The target is the ATP-dependent Clp protease adaptor ClpS from a Phycisphaerales bacterium. The site is a helical surface where exposed methionine and leucine side chains lie beside histidines and glutamates, and the binder is a 112-residue nanobody.

Target sequence: MPQDNESMPIDPPSFEESNETATATPELVEPIMDRLPPYAVLLHNDEVTDMLDVIETITDVTPLNRHRAVEVMLEAHMQGVSLVLTTHRELAELYMEQFESKGLTVTIEPAR

Starting design: EVQLVESGGGLVQAGGSLRLSCVASGITVELRRMAWYRQPPGNERDWVATIFLDVALYADSVKGRFTVSRDNAKNTLYLQMNSLEPEDTATYYCWDHNAKIWGQGTLVTVSS

Computed backbone of the complex, before any changes:
Amino acid sequence: MPQDNESMPIDPPSFEESNETATATPELVEPIMDRLPPYAVLLHNDEVTDMLDVIETITDVTPLNRHRAVEVMLEAHMQGVSLVLTTHRELAELYMEQFESKGLTVTIEPAR
Amino acid sequence: EVQLVESGGGLVQAGGSLRLSCVASGITVELRRMAWYRQPPGNERDWVATIFLDVALYADSVKGRFTVSRDNAKNTLYLQMNSLEPEDTATYYCWDHNAKIWGQGTLVTVSS
């Protein structure tokens, strides 16, 4: 008797999709991160680039929506650095290159 | 010229609520990174909240109790303060990041 059956919410998906929750839809393949070490993509504070242009760059380069992009930009301004997203190394390196091509400073590091 | 005028401060018992207003002229608050700061008696100004577009960030000490919002038609920024504690006693200031302008402040006193 698998313990995950005991801890799952009632009926997955579709609703379950409902339930999305930990385990269920057949097409819910675990992210690439299960097989590769994750990397954090970090945006650093930028006082030169207009705030709206920073937000647009985040939404153009990454899958983040506008609300999350504004949060990331504000956090970078307030704290010096903000986490944009976590992904596998190769994609993180691509993000870093794309941000740098727009004049923004992004670093990557292994995530926890 | 840019001017910010805070109002709505006063004496309130612990657990009470107040709504502060910051009426702006010379700018359009909708398009500005605006913030609330507070200065407890005898202390430095502390950040309370920042808003840009439709996104707000809050200091940990006020999350869940304070809400920043704005009314673009009245060009006014608001700080709704609920569940006030004596530690919230301070002069509250509105800040426009672009103009680097403070308002005059409005005093909030929270009694035990």

All structures and outcomes here are computed by a structural model, and although likely, they remain unverified by measurement. Residues are numbered sequentially along each chain, not by an antibody scheme. Each round edits the incumbent, the best design so far, and is compared with it.

Round 1 changes Phe52 to Trp in CDR2, where the phenyl ring rests against the target's Met51, Leu52, Ile55, Met73 and Leu74. Once this edit is in the sequence, affinity is predicted to be lower, and the starting design stays. The variant has no reliable placement on the target, so the larger ring may be hard to accommodate in this version of the binder.

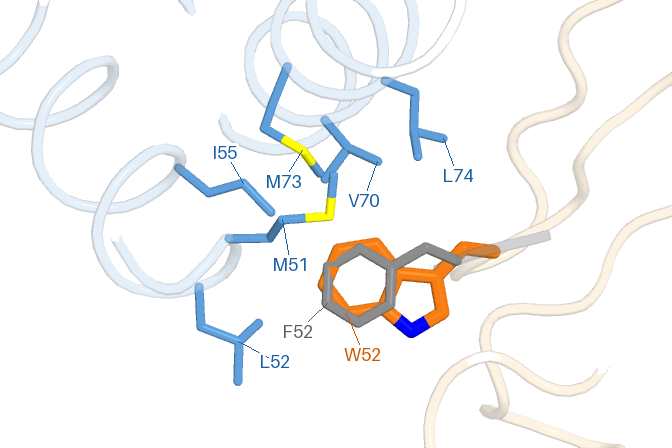
Phe52 to Trp beside the target's Met51, Leu52, Met73 and Leu74, with the old side chain gray, the new one orange and target residues blue. These views use one predicted model apiece and draw its polar contacts as dashes; the text goes by what most predictions agree on, which may be fewer bonds.

Round 2 changes Arg32 to His, at a CDR1 position with no lasting target contact. Our model suggests that this enhances recognition of the target, and the edit is kept. His32 also stays clear of the target, so the contacts do not explain the gain.

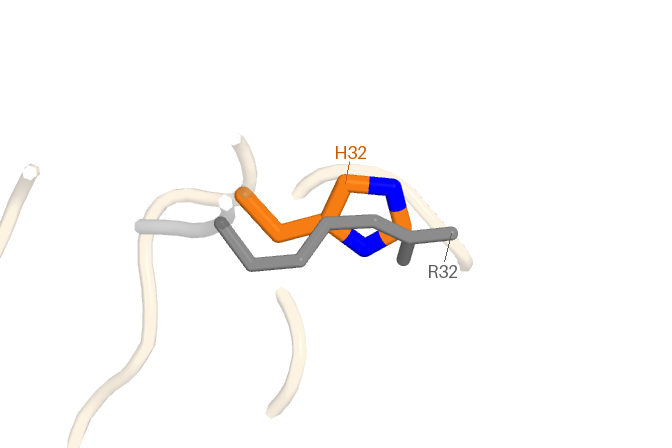
Arg32 to His, with no target residue near enough to draw.

Round 3 changes Phe52 to Ile and His97 to Lys. Phe52 covers the target's hydrophobic patch around Met51 and Leu74, while His97, in CDR3, grazes the target's Glu47. If both are engineered into this binder, the target is expected to find it a much looser partner, and the incumbent stands. No dependable pose emerges. The lost ring, the added charge or both could be responsible.

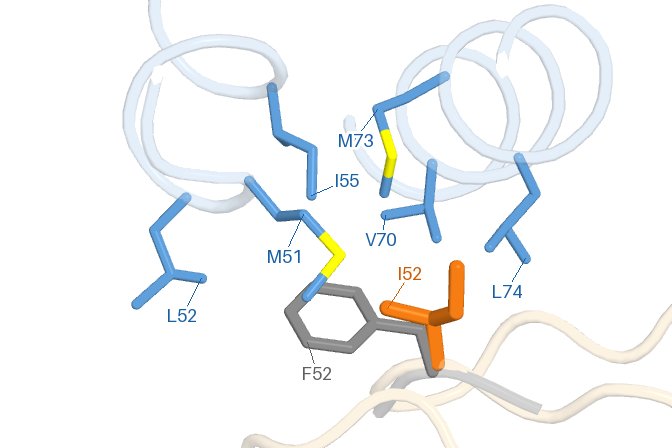
Phe52 to Ile, overlaid on the earlier pose, near the target's Met51, Leu52 and Leu74.

Round 4 changes Thr50 to Val in CDR2, where the threonine lies against the target's Met78. With valine in place, predicted affinity is higher, and the variant becomes the incumbent. Val50 touches the target's Leu74 as well as Met78. Swapping a hydroxyl for a methyl at nearly constant size probably suits these nonpolar neighbors.

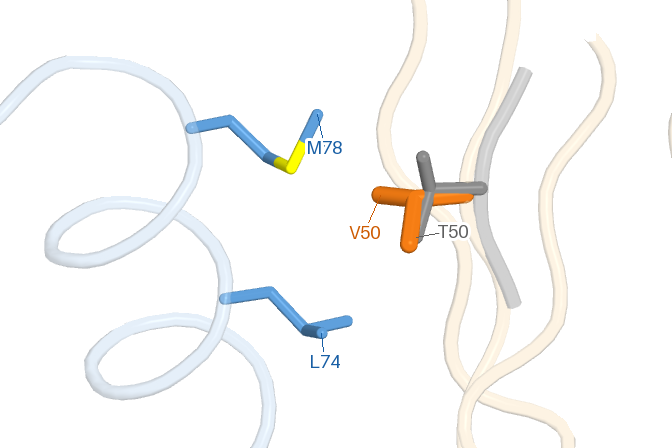
Thr50 to Val beside the target's Leu74 and Met78.

Round 5 changes Leu53 to Ser and Val55 to Ile, both in CDR2. Leu53 brushes the target's Leu52, Arg66 and Val70, and Val55 sits against its His67, Val70 and Glu71. The model suggests that the pair hinders recognition, and neither is retained. Ser53 only skims Arg66, and Ile55 loses Glu71. Thinner packing along this helix may be the cost, though the edits cannot be separated.

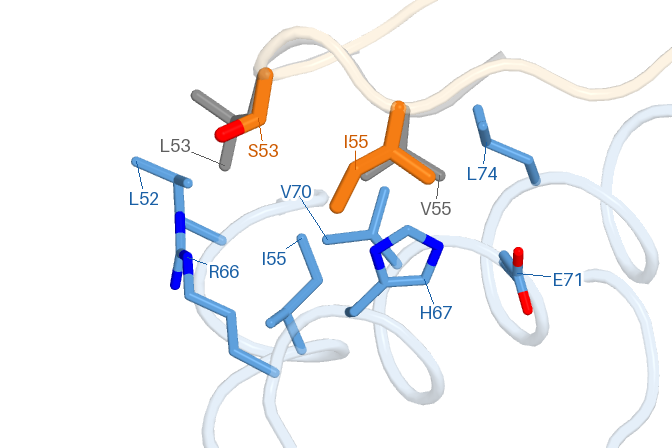
Leu53 to Ser and Val55 to Ile near the target's Arg66, His67, Val70 and Glu71.

Round 6 changes Phe52 to Trp, Ala56 to Pro and His97 to Glu. Phe52 occupies the hydrophobic patch, Ala56 has no stable contact, and His97 lightly touches the target's Glu47, Met51 and His77. With these edits, the target is predicted to find the binder a tighter partner, and all three carry forward.

Trp52 keeps the patch apart from Val70, and Pro56 grazes the target's Glu71. Glu97 packs against and hydrogen bonds to the target's His77, while the binder's Arg33 lets go of His77 and Leu74. The carboxylate may suit the histidine, and proline may stiffen CDR2, but no edit can take sole credit. Since Trp52 alone loses in round 1, its value seems to depend on the surrounding sequence.

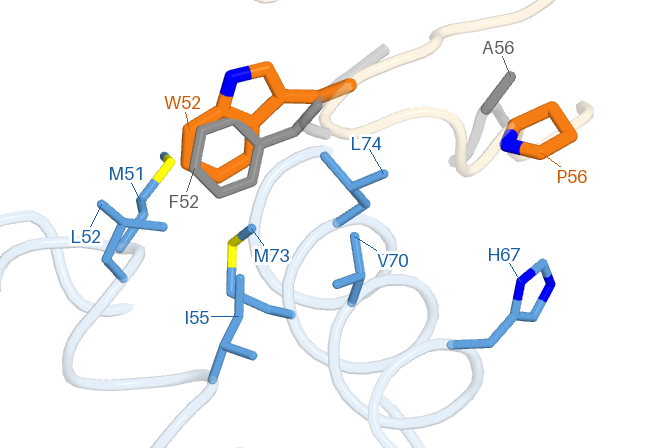
Phe52 to Trp and Ala56 to Pro near the target's Met51, Leu52, His67 and Leu74.

Round 7 changes Trp52 to Ser, replacing a ring that contacts the target's Met51, Leu52, Ile55, Met73 and Leu74. Once serine is in the sequence, computed affinity is far lower, so Trp52 stays. Ser52 reaches only Leu74. The binder's Arg33 picks up Leu74 and His77, and its Leu53 picks up Leu52, but these apparently cannot replace a large nonpolar surface.

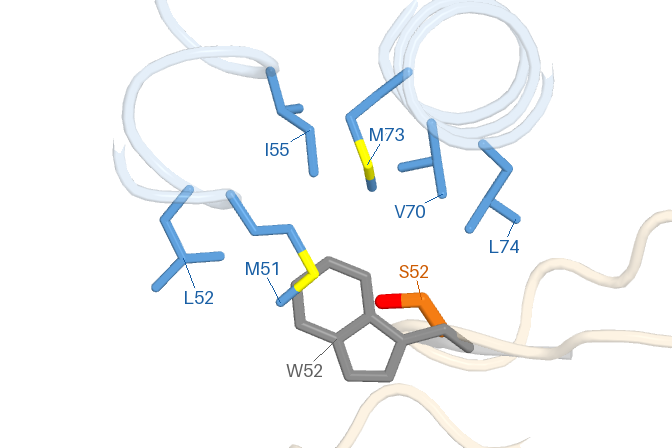
Trp52 to Ser among the target's Met51, Leu52, Ile55, Met73 and Leu74.

Round 8 changes Pro56 to Ser and Glu97 to Lys. Pro56 skims the target's Glu71, and Glu97 hydrogen bonds to its His77. Our model suggests that these edits severely hinder recognition, and both are discarded. Ser56 has no lasting contact, and Lys97 leaves His77 for a salt bridge with the target's Glu47. Arg33 regains Leu74 and its bond to His77, and Trp52 adds Val70. The new contacts seemingly fail to offset the loss of the glutamate, the proline or both.

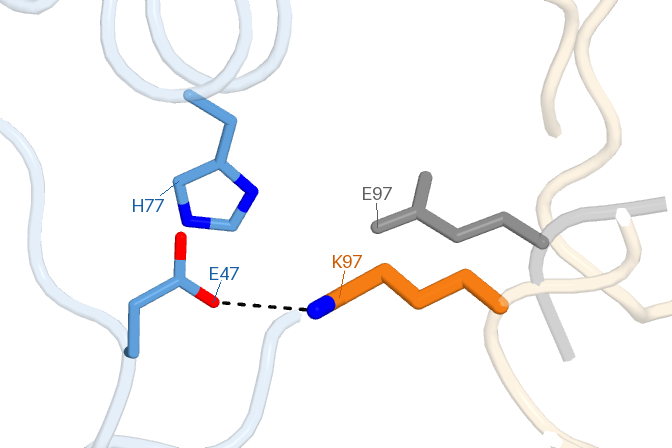
Glu97 to Lys with the target's Glu47 and His77.

Round 9 changes Leu57 to Ala and Ala59 to Thr in CDR2. Leu57 lies on the target's Leu74 and Glu75, whereas Ala59 makes no regular contact. If both are introduced, the target is expected to find a tighter partner, and this variant takes over as the incumbent.

Ala57 keeps only Leu74, and Thr59 brushes the target's Gln79. The framework also gains contacts: the binder's Tyr37 meets Met78, its Trp47 hydrogen bonds to Gln79, and its Lys63 forms a salt bridge with Glu75. Less bulk at position 57 may let the framework approach the helix, although Thr59 could contribute.

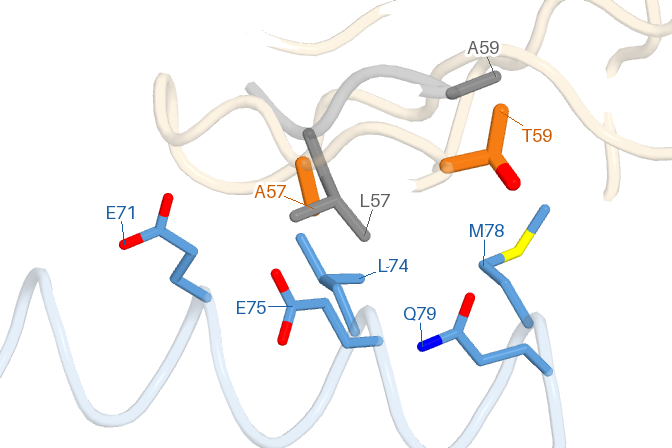
Leu57 to Ala and Ala59 to Thr near the target's Leu74, Glu75 and Gln79.

Round 10 changes Arg33 to His and Tyr58 to His. Arg33, in CDR1, rests on the target's Met51, and Tyr58, in CDR2, just reaches its Glu75. With both in the sequence, predicted affinity is lower, and the incumbent remains. His33 only grazes Met51, Leu74, His77 and Met78, His58 still skims Glu75, and Glu97 stops packing against His77. Arginine's long side chain may serve this spot better, but it is not tested separately.

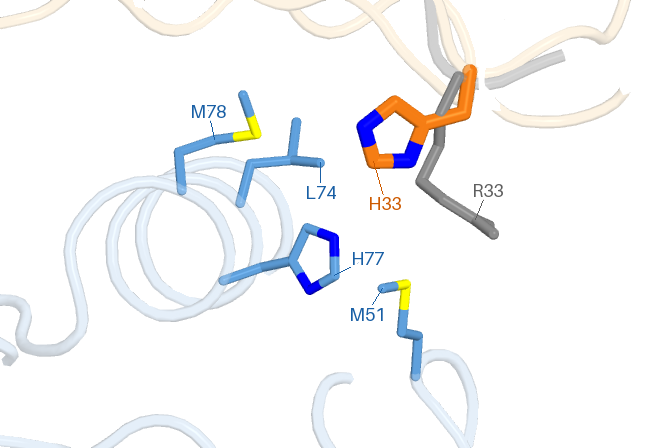
Arg33 to His near the target's Met51, Leu74, His77 and Met78.

Round 11 changes Val55 to His and Glu97 to Ile. Val55 contacts the target's His67, Val70 and Glu71, and Glu97 holds its His77. The model suggests that recognition suffers greatly, so neither edit is kept. The complex cannot be placed with confidence. An isoleucine side chain cannot hydrogen bond to His77, and a ring at position 55 may crowd the helix.

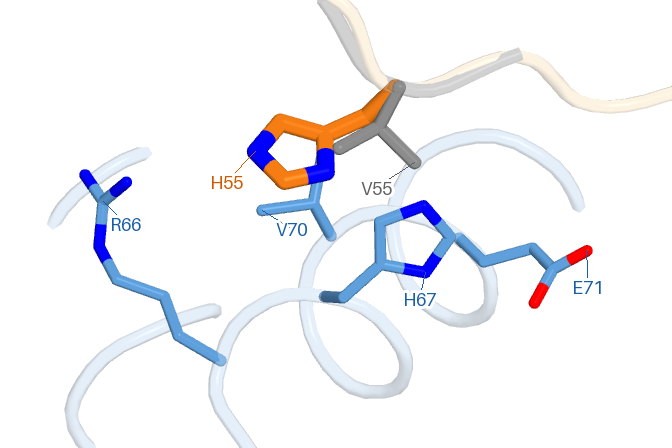
Val55 to His, overlaid on the earlier pose, near the target's His67, Val70 and Glu71.

Round 12 edits the same residues, with the same starting contacts, changing Val55 to Ile and Glu97 to Gln. If these are built in, the target is predicted to find a far looser partner, and the incumbent holds. The binder shifts on the target, Arg33 gaining Leu74 and His77, and Trp52 gaining the target's Ile55. The new isoleucine keeps valine's partners, but Gln97 has no steady contact. Because glutamine resembles glutamate in shape, the charge may matter, though extra bulk at position 55 could also cause the shift.

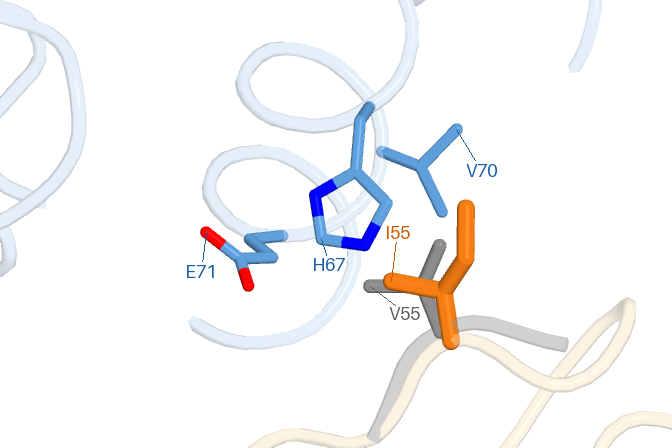
Val55 to Ile, with the old binder overlaid on the new pose, beside the target's His67, Val70 and Glu71.

Round 13 changes His32 to Ala, Trp52 to Phe and Ala57 to Val. His32 is off the interface, Trp52 covers the hydrophobic patch, and Ala57 touches the target's Leu74. Once these edits are made, affinity is expected to be lower, and none is adopted. Ala32 remains out of contact, Phe52 keeps the patch and adds the target's Ile55, Val57 adds Glu71 and Glu75, and Arg33 gains Leu74 and His77. However, the framework contacts gained in round 9 disappear, which fits the idea that bulk at position 57 holds the framework away.

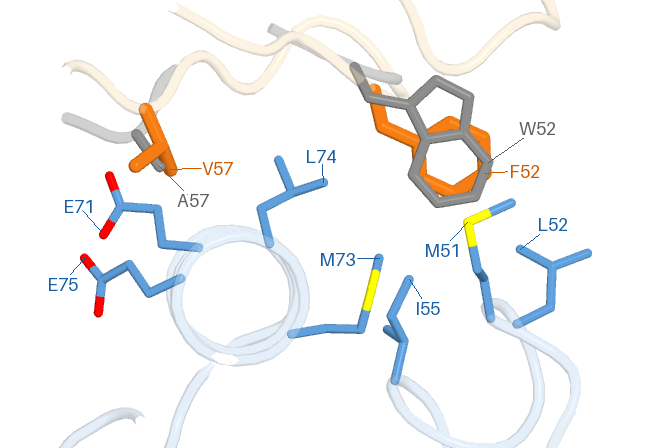
Trp52 to Phe and Ala57 to Val near the target's Met51, Glu71, Leu74 and Glu75.

Round 14 changes Leu53 to Ala, Pro56 to Thr and Tyr58 to Trp. Leu53 lies against the target's Val70, Pro56 brushes its His67 and Glu71, and Tyr58 grazes its Glu75. Our model suggests that this set strongly hinders recognition, and it is dropped. No convincing pose is found, leaving the cause open, although lost packing and a more flexible loop are plausible.

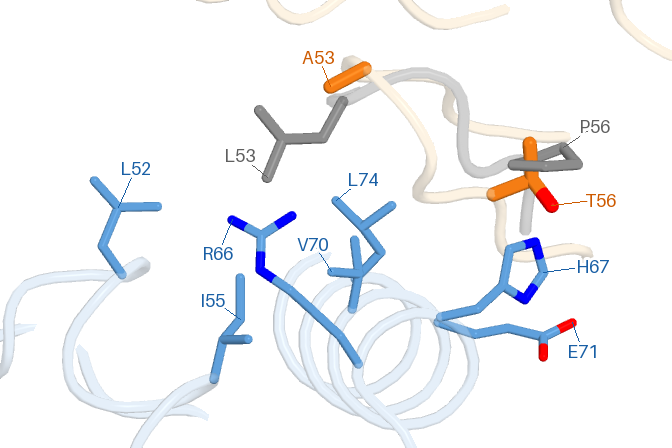
Leu53 to Ala and Pro56 to Thr, overlaid on the earlier pose, near the target's His67, Val70 and Glu71.

Round 15 changes Val55 to Ile, Ala57 to Gln and Tyr58 to Gly. These residues respectively meet the target around Val70, rest on its Leu74 and skim its Glu75. With all three engineered in, the target is expected to find a much looser partner, and the incumbent is unchanged. The variant has no trustworthy pose. Larger side chains may crowd the helix, and glycine may loosen the binder's backbone.

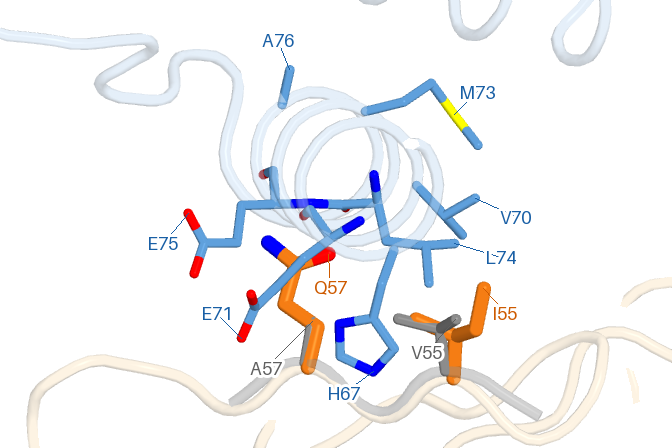
Val55 to Ile and Ala57 to Gln, overlaid on the earlier pose, near the target's Val70, Glu71, Leu74 and Glu75.

Round 16 changes Val50 to Leu, where valine sits against the target's Leu74 and Met78. Once leucine is in the sequence, modelled affinity is far lower, so Val50 stays. Leu50 touches the same residues, but the binder's Trp47 loses its hydrogen bond to the target's Gln79. The longer side chain probably props the framework away from the helix.

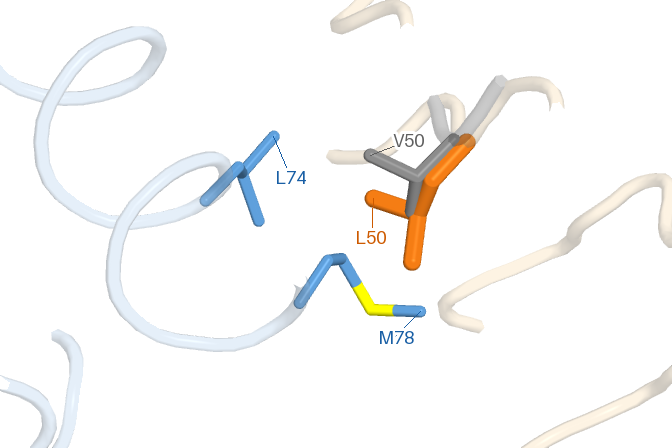
Val50 to Leu beside the target's Leu74 and Met78.

The best design overall is the round 9 variant, which carries Arg32 to His, Thr50 to Val, Phe52 to Trp, Ala56 to Pro, Leu57 to Ala, Ala59 to Thr and His97 to Glu. It is predicted to bind far better than the starting design, with a confidently modelled interface.

Final design: EVQLVESGGGLVQAGGSLRLSCVASGITVELHRMAWYRQPPGNERDWVAVIWLDVPAYTDSVKGRFTVSRDNAKNTLYLQMNSLEPEDTATYYCWDENAKIWGQGTLVTVSS

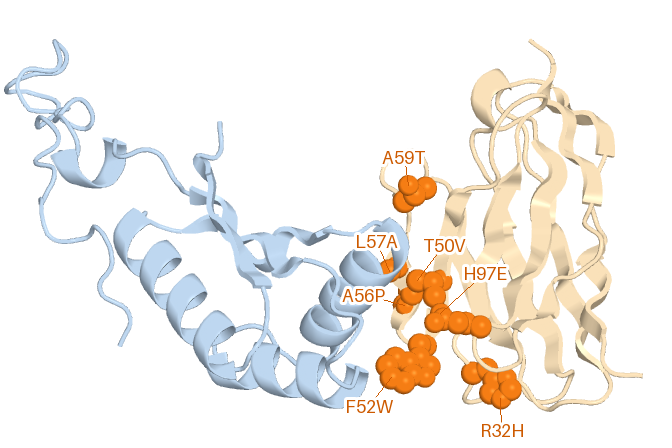
The final complex, with the target pale blue, the binder pale orange and side chains that differ from the start as orange spheres.

Against this target, the predictions favor a large aromatic side chain at binder position 52, covering the target's Met51, Leu52, Met73 and Leu74, with tryptophan succeeding only alongside other edits. They favor compact nonpolar residues along the helix: Val50 on Leu74 and Met78, Val55 near Val70, and Ala57 on Leu74. This close fit appears to let the binder's Tyr37, Trp47 and Lys63 reach the target's Met78, Gln79 and Glu75. They also favor Glu97 facing the target's His77, with Arg33, Leu53 and Pro56 retained, though that evidence comes from combined edits. The clearest things to avoid are a small polar residue at position 52 and a side chain larger than valine at 50. Less certainly, the predictions disfavor added bulk at 55 or 57 and loss of the acid at 97.